Designing a nanobody against a YlxR domain-containing protein

How does a binder grip a surface where acidic side chains, which favor water, lie among small nonpolar groups and stretches of exposed backbone? That is the problem posed by this site on a YlxR domain-containing protein from Bacillota. Every structure and every effect on binding described here is computed, not measured.

Target sequence: MKVKKIPQRSCIGCGTKKDKKDLIRIVRTPDGDIVLDRTGKKAGRGAYVCDDPSCIQKAFASKSLERAFDIPVSKECKDALLEELKKS

Starting nanobody: ELQLVESGGGLVQAGGSLTVSCAASGFTLRRYFMGWSRQAPGKERELVAYITTVGSTKYEDTVKGRFTISRDNAKNTLYLQMNSLKPEDTAMYYCARVGSATLRPAYWGQGTQVTVSG

Modelled complex:
């Protein structure tokens, strides 16, 4: 049986474990911004979510972003992330 | 190398209008939450307007309906159009990058003075 070498992460919204390439990365930049990183190339601490607006909304409701990044996260930041996700 | 340079301040009569501008260099301003803060004599600096990366705008209640924040991404410039100016709008106006997570200003320009007489 061939062992999968691709790193896996859990969605911070629904908890489902997937290959990292099948998730959308959310990054806390050093400047205090929280943004989507669709390429995986942005520097900073990452958290991962399904490419599904319902999952990011679950993450908002459960405070998963605040825990993952250890900072308060504004409603405006969450709204901007949701809108950016929907545009894909 | 990050710079925010405010301009367009001046003396204006109560009820008048003025637009202040902020030229950004060293970064692309549309990629950040951007805002205007003001500091009146003897008062703390307060964030009066900001615009998000998706174009949503927010205003403090004291300026809502009178002030309009906007940006020109091609010129990398932020604007604040101020209408129906009152003497209490007299302040130094600062352009700022605003941290999206906390909605707190993270970097400031030098400011431009707006004085409203009458």
């Amino acid at each position: 049986m061939k062992v999968k070498k691709i790193p896996q992460r859990s969605c911070i919204g629904c908890g489902t474990k997937k290959d990292k390439k099948d998730l959308i990365r959310i990054v806390r930049t050093p400047d205090g911004d929280i943004v989507l990183d669709r390429t995986g190339k942005k520097a900073g601490r990452g958290a991962y979510v399904c490419d599904d607006p319902s999952c990011i909304q679950k993450a908002f409701a459960s405070k998963s972003l605040e825990r993952a990044f250890d900072i308060p996260v504004s409603k405006e930041c969450k709204d901007a992330l949701l809108e950016e996700l929907k545009k894909s | 190398e990050l710079q925010l340079v405010e301009s367009g301040g001046g003396l204006v009569q109560a009820g008048g209008s003025l637009t202040v501008s902020c030229a950004a260099s060293g970064f692309t301003l549309r990629r950040y939450f951007m805002g205007w803060s003001r500091q009146a004599p003897g008062k703390e600096r307060e964030l009066v307007a900001y615009i998000t990366t998706v174009g949503s705008t927010k205003y403090e209640d004291t300026v809502k309906g009178r002030f309009t924040i906007s940006r020109d991404n091609a010129k990398n410039t932020l604007y604040l159009q101020m209408n129906s100016l009152k003497p209490e709008d007299t302040a130094m106006y600062y352009c700022a990058r605003v941290g999206s997570a906390t909605l707190r200003p993270a970097y400031w320009g030098q400011g431009t003075q707006v004085t409203v007489s009458g």

Numbering is sequential along each chain and follows no antibody scheme. Each round makes swaps in the parent, the best nanobody so far, and is judged against it. CDR1, CDR2 and CDR3 are the nanobody's binding loops.

1. Problem: What does Y50F, removing a hydroxyl from CDR2, do? Solution: Predicted binding is greatly improved, and this becomes the parent. The ring still rests on target E76 but loses its hydrogen bond there, while binder K58 gains a salt bridge to E76. These changes alone do not explain so large a gain.

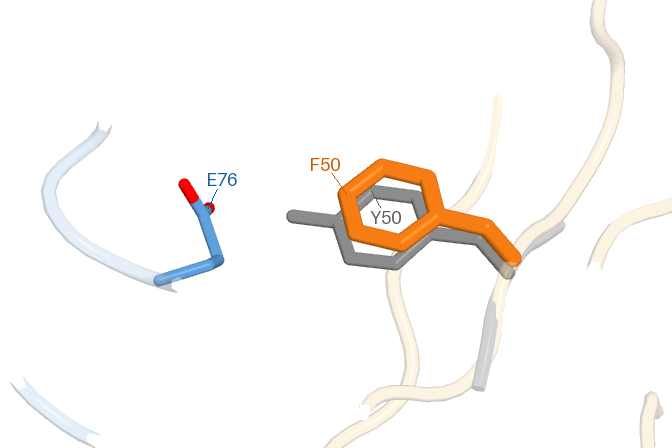
Y50F beside target E76, with the old side chain gray, the new one orange and the target's residues blue. Dashes in these pictures mark polar contacts in a single prediction; a bond that most other predictions lack is treated as absent in the text.

2. Problem: How does V54I/G99Q, in CDR2 and CDR3, fare? Solution: It is superior by the score, and both swaps are kept. I54 adds target D79 to the helix contacts valine makes with A80 and E83. Where glycine only grazes target D33, Q99 lies against G32 and hydrogen-bonds to the D31 backbone. Either swap could be responsible.

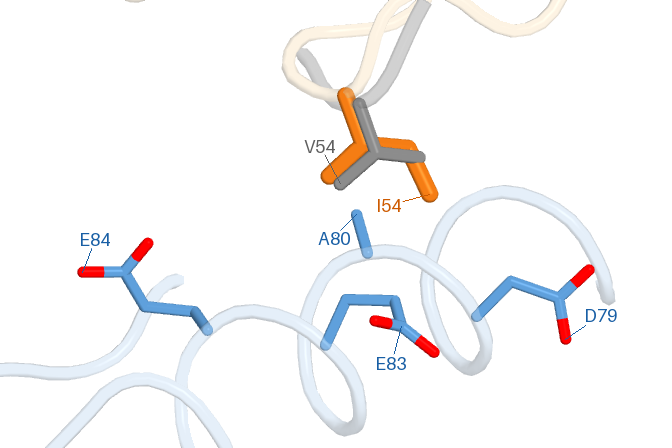
V54I beside target D79, A80, E83 and E84.

3. Problem: What if Q99N shortens that amide side chain? Solution: Predicted affinity is lower, so Q99 stays. Asparagine bonds to the backbone of target G32 instead of D31 and stops packing against G32. A new hydrogen bond from binder S100 to target D33 apparently does not compensate.

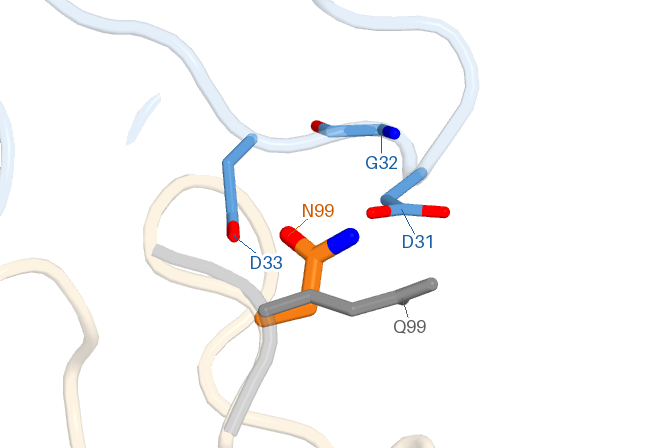
Q99N with target D31, G32 and D33.

4. Problem: What follows from R97A in CDR3? Solution: Predicted binding is reduced, and the parent stands. Arginine forms a salt bridge with target D31, whereas alanine makes no lasting contact, suggesting that this acidic loop rewards a long, positive side chain.

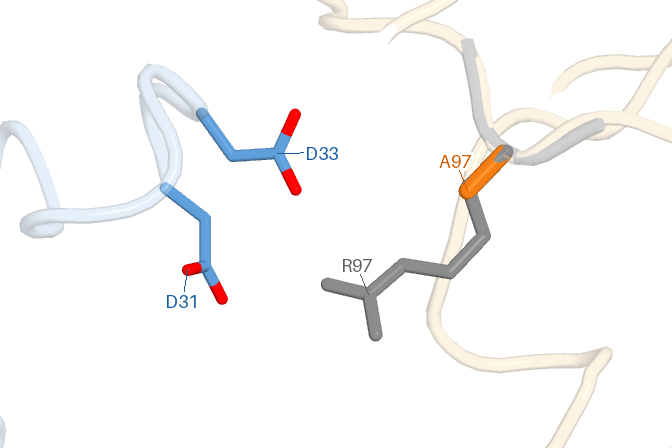
R97A with target D31 and D33.

5. Problem: How does I54F/S100H, putting rings in CDR2 and CDR3, compare? Solution: It is far inferior by the score and is dropped. F54 touches the same helix residues as isoleucine. H100 loses serine's hydrogen bond to the target I34 backbone, and binder Q99 stops packing against target G32. Histidine may fit poorly, but its effect is not isolated.

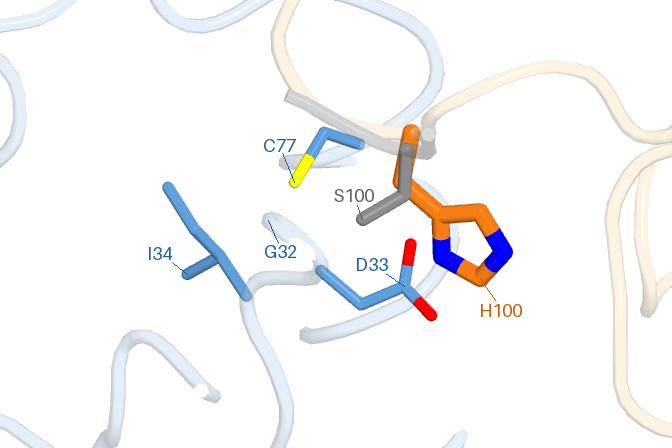
S100H among target G32, D33, I34 and C77.

6. Problem: What comes of Q99Y/S100N in CDR3? Solution: Predicted affinity is higher, giving a new parent. Y99 lies against target G32 without glutamine's hydrogen bond. N100 keeps serine's bonds and adds packing against target D33. Nearby, binder Y32 and R97 gain hydrogen bonds to target D31, and R97 adds a salt bridge to target D33, so the benefit may be partly indirect.

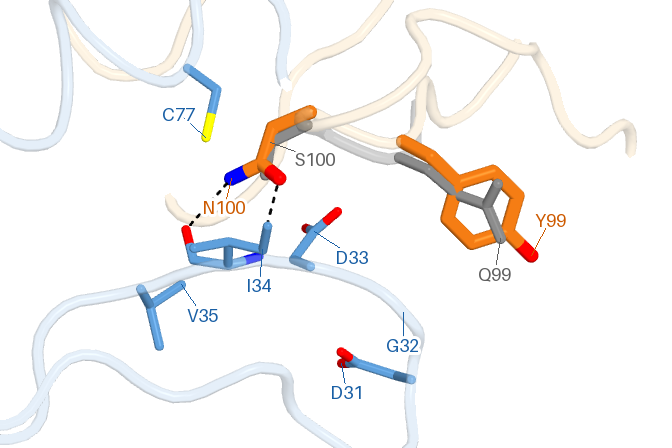
Q99Y/S100N with target D31 through V35 and C77.

7. Problem: What happens with F33E in CDR1? Solution: The variant is far less likely to bind, by the model, and cannot be placed reliably on the target. F33, which stays, covers target E76, C77 and A80. Glutamate probably sacrifices that nonpolar cover while bringing like charges together.

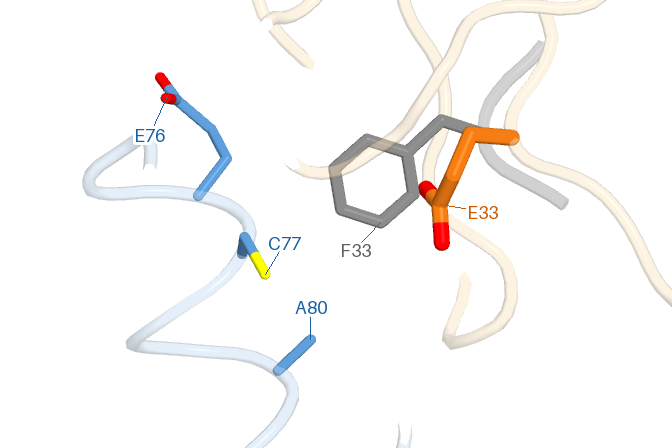
F33E with target E76, C77 and A80.

8. Problem: And R31Y, also in CDR1? Solution: Predicted binding is essentially unchanged, and the parent stays. Neither side chain holds a contact with the target, which probably explains the indifference.

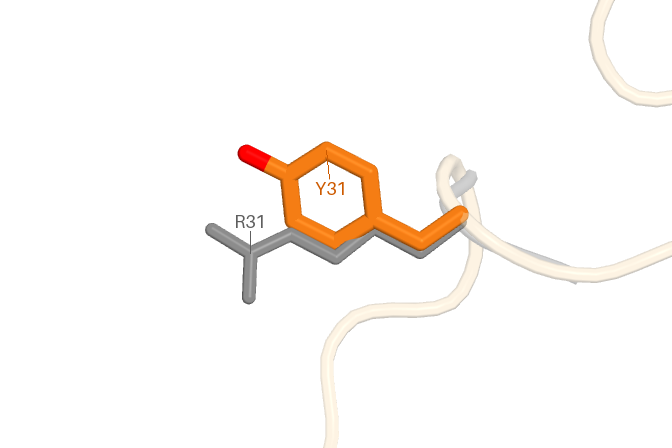
R31Y, with no target residue near enough to draw.

9. Problem: What does restoring serine with N100S do? Solution: Predicted binding is reduced, so N100 remains. Serine still bonds to the target I34 backbone, but packing against target D33 goes, as do the hydrogen bonds from binder Y32 and R97 to target D31. This isolates a contribution from asparagine, perhaps through positioning its neighbors.

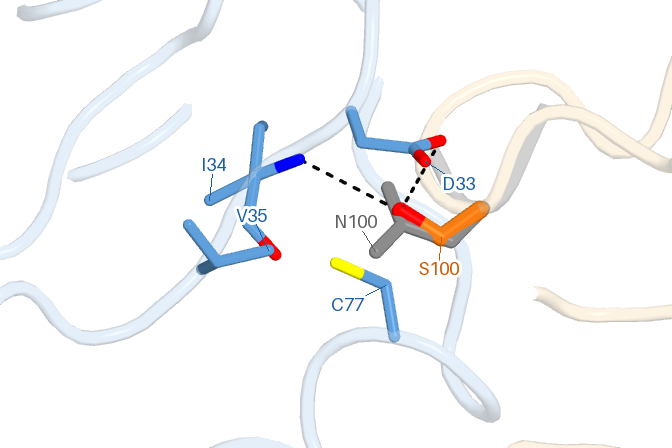
N100S with target D33, I34, V35 and C77.

10. Problem: How does Y32K/L103Y, in CDR1 and CDR3, turn out? Solution: Predicted affinity is much lower, and neither swap is kept. K32 trades a hydrogen bond to target D31 for salt bridges with D31 and D33. Y103 retains leucine's contact with target S74 and adds a hydrogen bond to E76. These seemingly favorable contacts do not explain the loss.

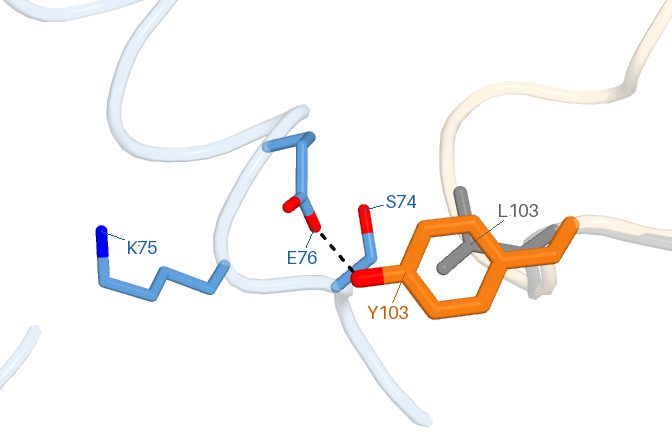
L103Y beside target S74, K75 and E76.

11. Problem: What is the effect of F50R/I54W in CDR2? Solution: The modelled interface deteriorates sharply, leaving no trustworthy arrangement. The parent keeps F50 against target E76 and I54 against target D79, A80 and E83. Losing the ring at 50, crowding the helix at 54, or both could be the cause.

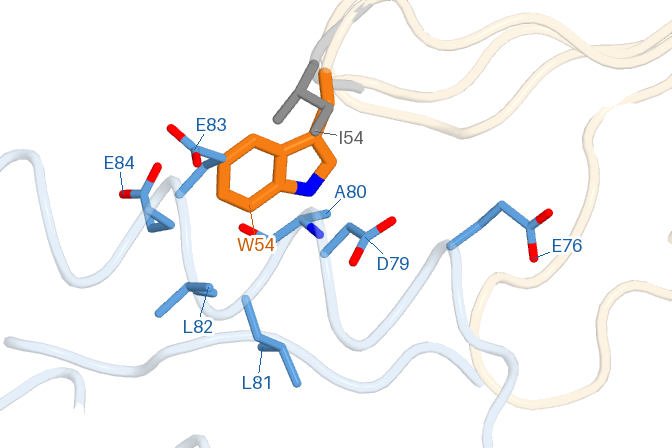
I54W laid onto the parent's pose, with target E76 and D79 through E84.

12. Problem: What if K58V removes a charge from CDR2? Solution: Predicted affinity is about the same, and K58 stays. Valine still touches target E76 but cannot form lysine's salt bridge, so that bridge appears dispensable and is a doubtful explanation for round 1.

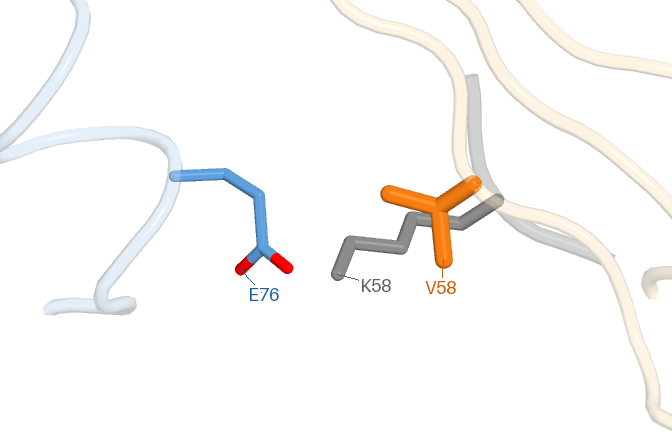
K58V beside target E76.

13. Problem: How does R97K/A101I in CDR3 perform? Solution: It is far inferior by the score and is set aside. K97 keeps the salt bridge to target D33 but loses arginine's hold on D31. I101 preserves alanine's backbone bond to target S74 and spreads beyond target I34 to R28, D33, I71 and V73. The lost grip or the added bulk may be to blame.

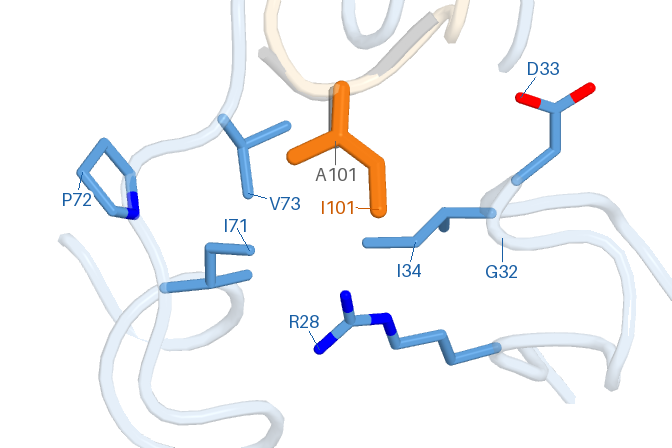
A101I among target R28, G32 through I34, and I71 through V73.

14. Problem: What does returning to valine with I54V do? Solution: Predicted binding is effectively unchanged, and I54 stays. Valine gives up target D79 but still meets A80 and E83. This hints that G99Q drives the gain in round 2, although the parent has since changed.

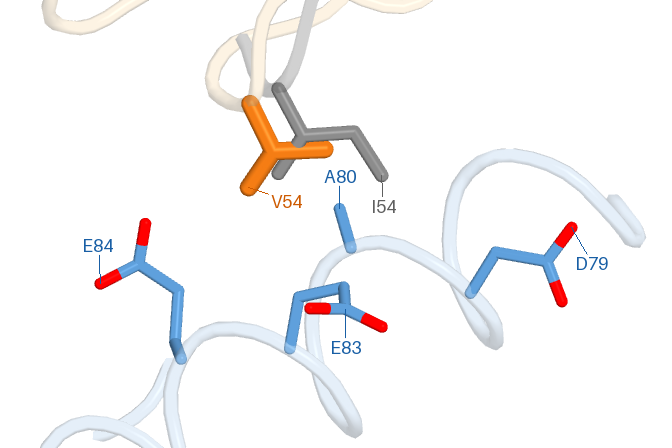
I54V beside target D79, A80, E83 and E84.

15. Problem: What results from I54H/L103D, in CDR2 and CDR3? Solution: The variant is much less likely to bind, by the model, and is discarded with its placement uncertain. Both swaps replace nonpolar side chains, which in the parent meet the target helix and target S74 respectively. Aspartate may also be repelled by this acidic site.

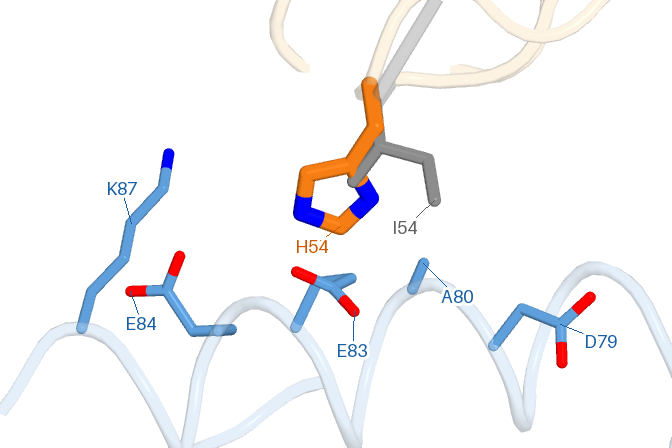
I54H laid onto the parent's pose, with target D79, A80, E83, E84 and K87.

16. Problem: How does N100F in CDR3 fare? Solution: Predicted binding is greatly reduced, with no dependable docking, so N100 stays. Phenylalanine cannot supply the side-chain hydrogen bond to the target I34 backbone and is probably too large for the space by target D33 and C77.

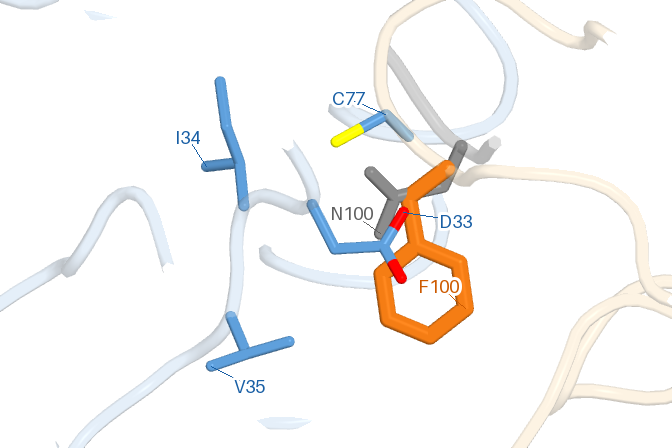
N100F with target D33, I34, V35 and C77.

17. Problem: What about R97Y/L103Y, both in CDR3? Solution: Predicted affinity is far lower, no convincing complex emerges, and the parent stands. Tyrosine cannot reproduce arginine's salt bridges to target D31 and D33. L103Y also features in round 10, however, and may share the blame.

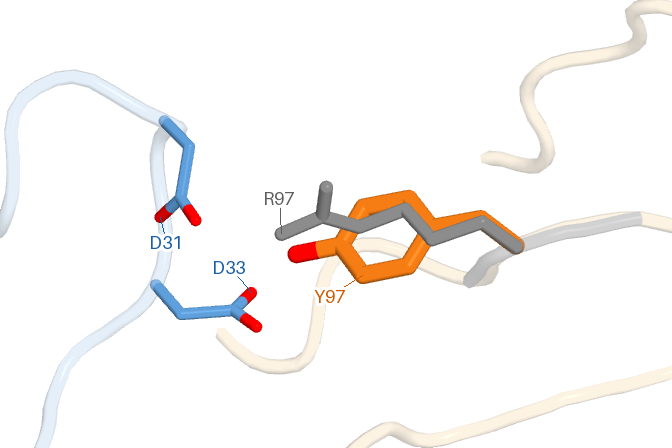
R97Y laid onto the parent's pose, with target D31 and D33.

18. Problem: What does V98L in CDR3 change? Solution: It is about level by the score and is not adopted. Both side chains merely brush target D33. Binder Y32 gains packing on target D31, while binder I54 and R97 shed some contacts, with little net effect.

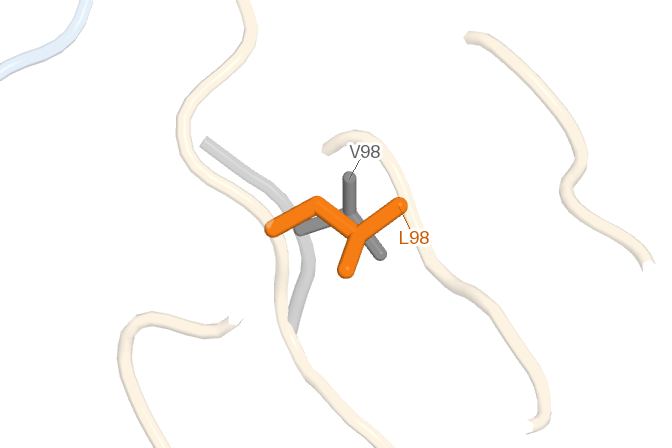
V98L, with no target residue close enough to show.

19. Problem: How does F50Y/R104K, in CDR2 and CDR3, compare? Solution: Predicted binding is about unchanged, and the parent is retained. Y50 regains its hydrogen bond to target E76, binder K58 stops packing there, and neither residue at 104 steadily touches the target. The advantage of F50 in round 1 may depend on its surroundings, or R104K may offset its loss.

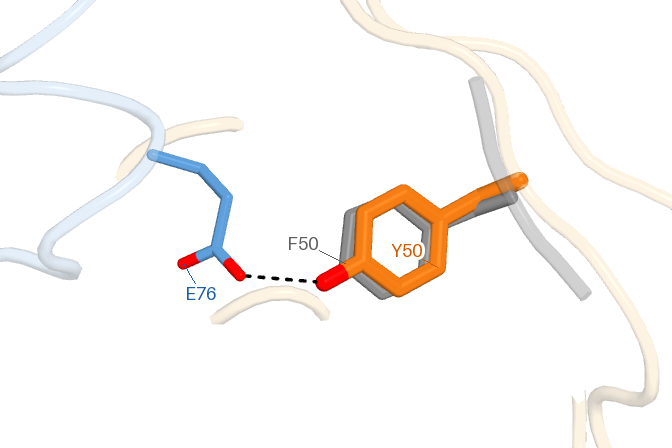
F50Y beside target E76.

The best design is the parent from round 6, carrying Y50F/V54I/G99Y/S100N. Its predicted binding is greatly improved over the start, and its interface is modelled with confidence.

Final nanobody: ELQLVESGGGLVQAGGSLTVSCAASGFTLRRYFMGWSRQAPGKERELVAFITTIGSTKYEDTVKGRFTISRDNAKNTLYLQMNSLKPEDTAMYYCARVYNATLRPAYWGQGTQVTVSG

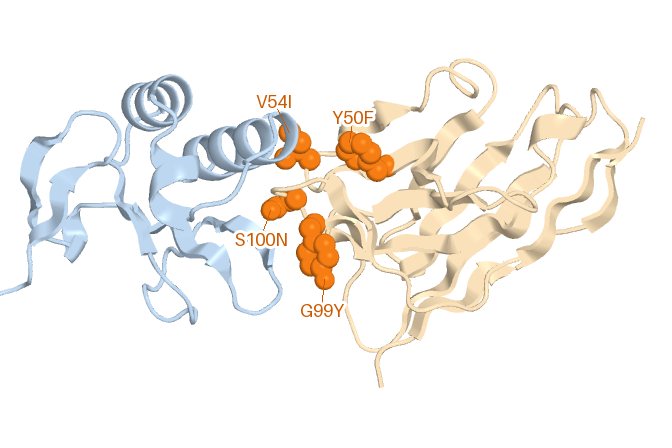
The final complex, with the target pale blue, the binder pale orange and side chains that differ from the start as orange spheres.

Along the target's stretch from D31 to I34, the predictions favor a binder with arginine at 97 to pair with the acids and a compact hydrogen-bonding residue at 100, asparagine ahead of serine. They also favor a residue at 99 that packs against target G32, as glutamine and tyrosine do. Along the target helix, they favor the binder's F33 ring and a modest branched side chain, isoleucine or valine, at 54. Phenylalanine is the best-supported choice at 50, though tyrosine can serve, and binder positions 31, 58 and 98 tolerate the swaps tried.

The predictions argue against an acid at binder position 33, a bulky ring at 100 and the loss of R97. Binder Y32, A101 and L103 are safest left alone, although they are changed only in paired swaps. Extra contacts or salt bridges do not by themselves raise predicted affinity for this target.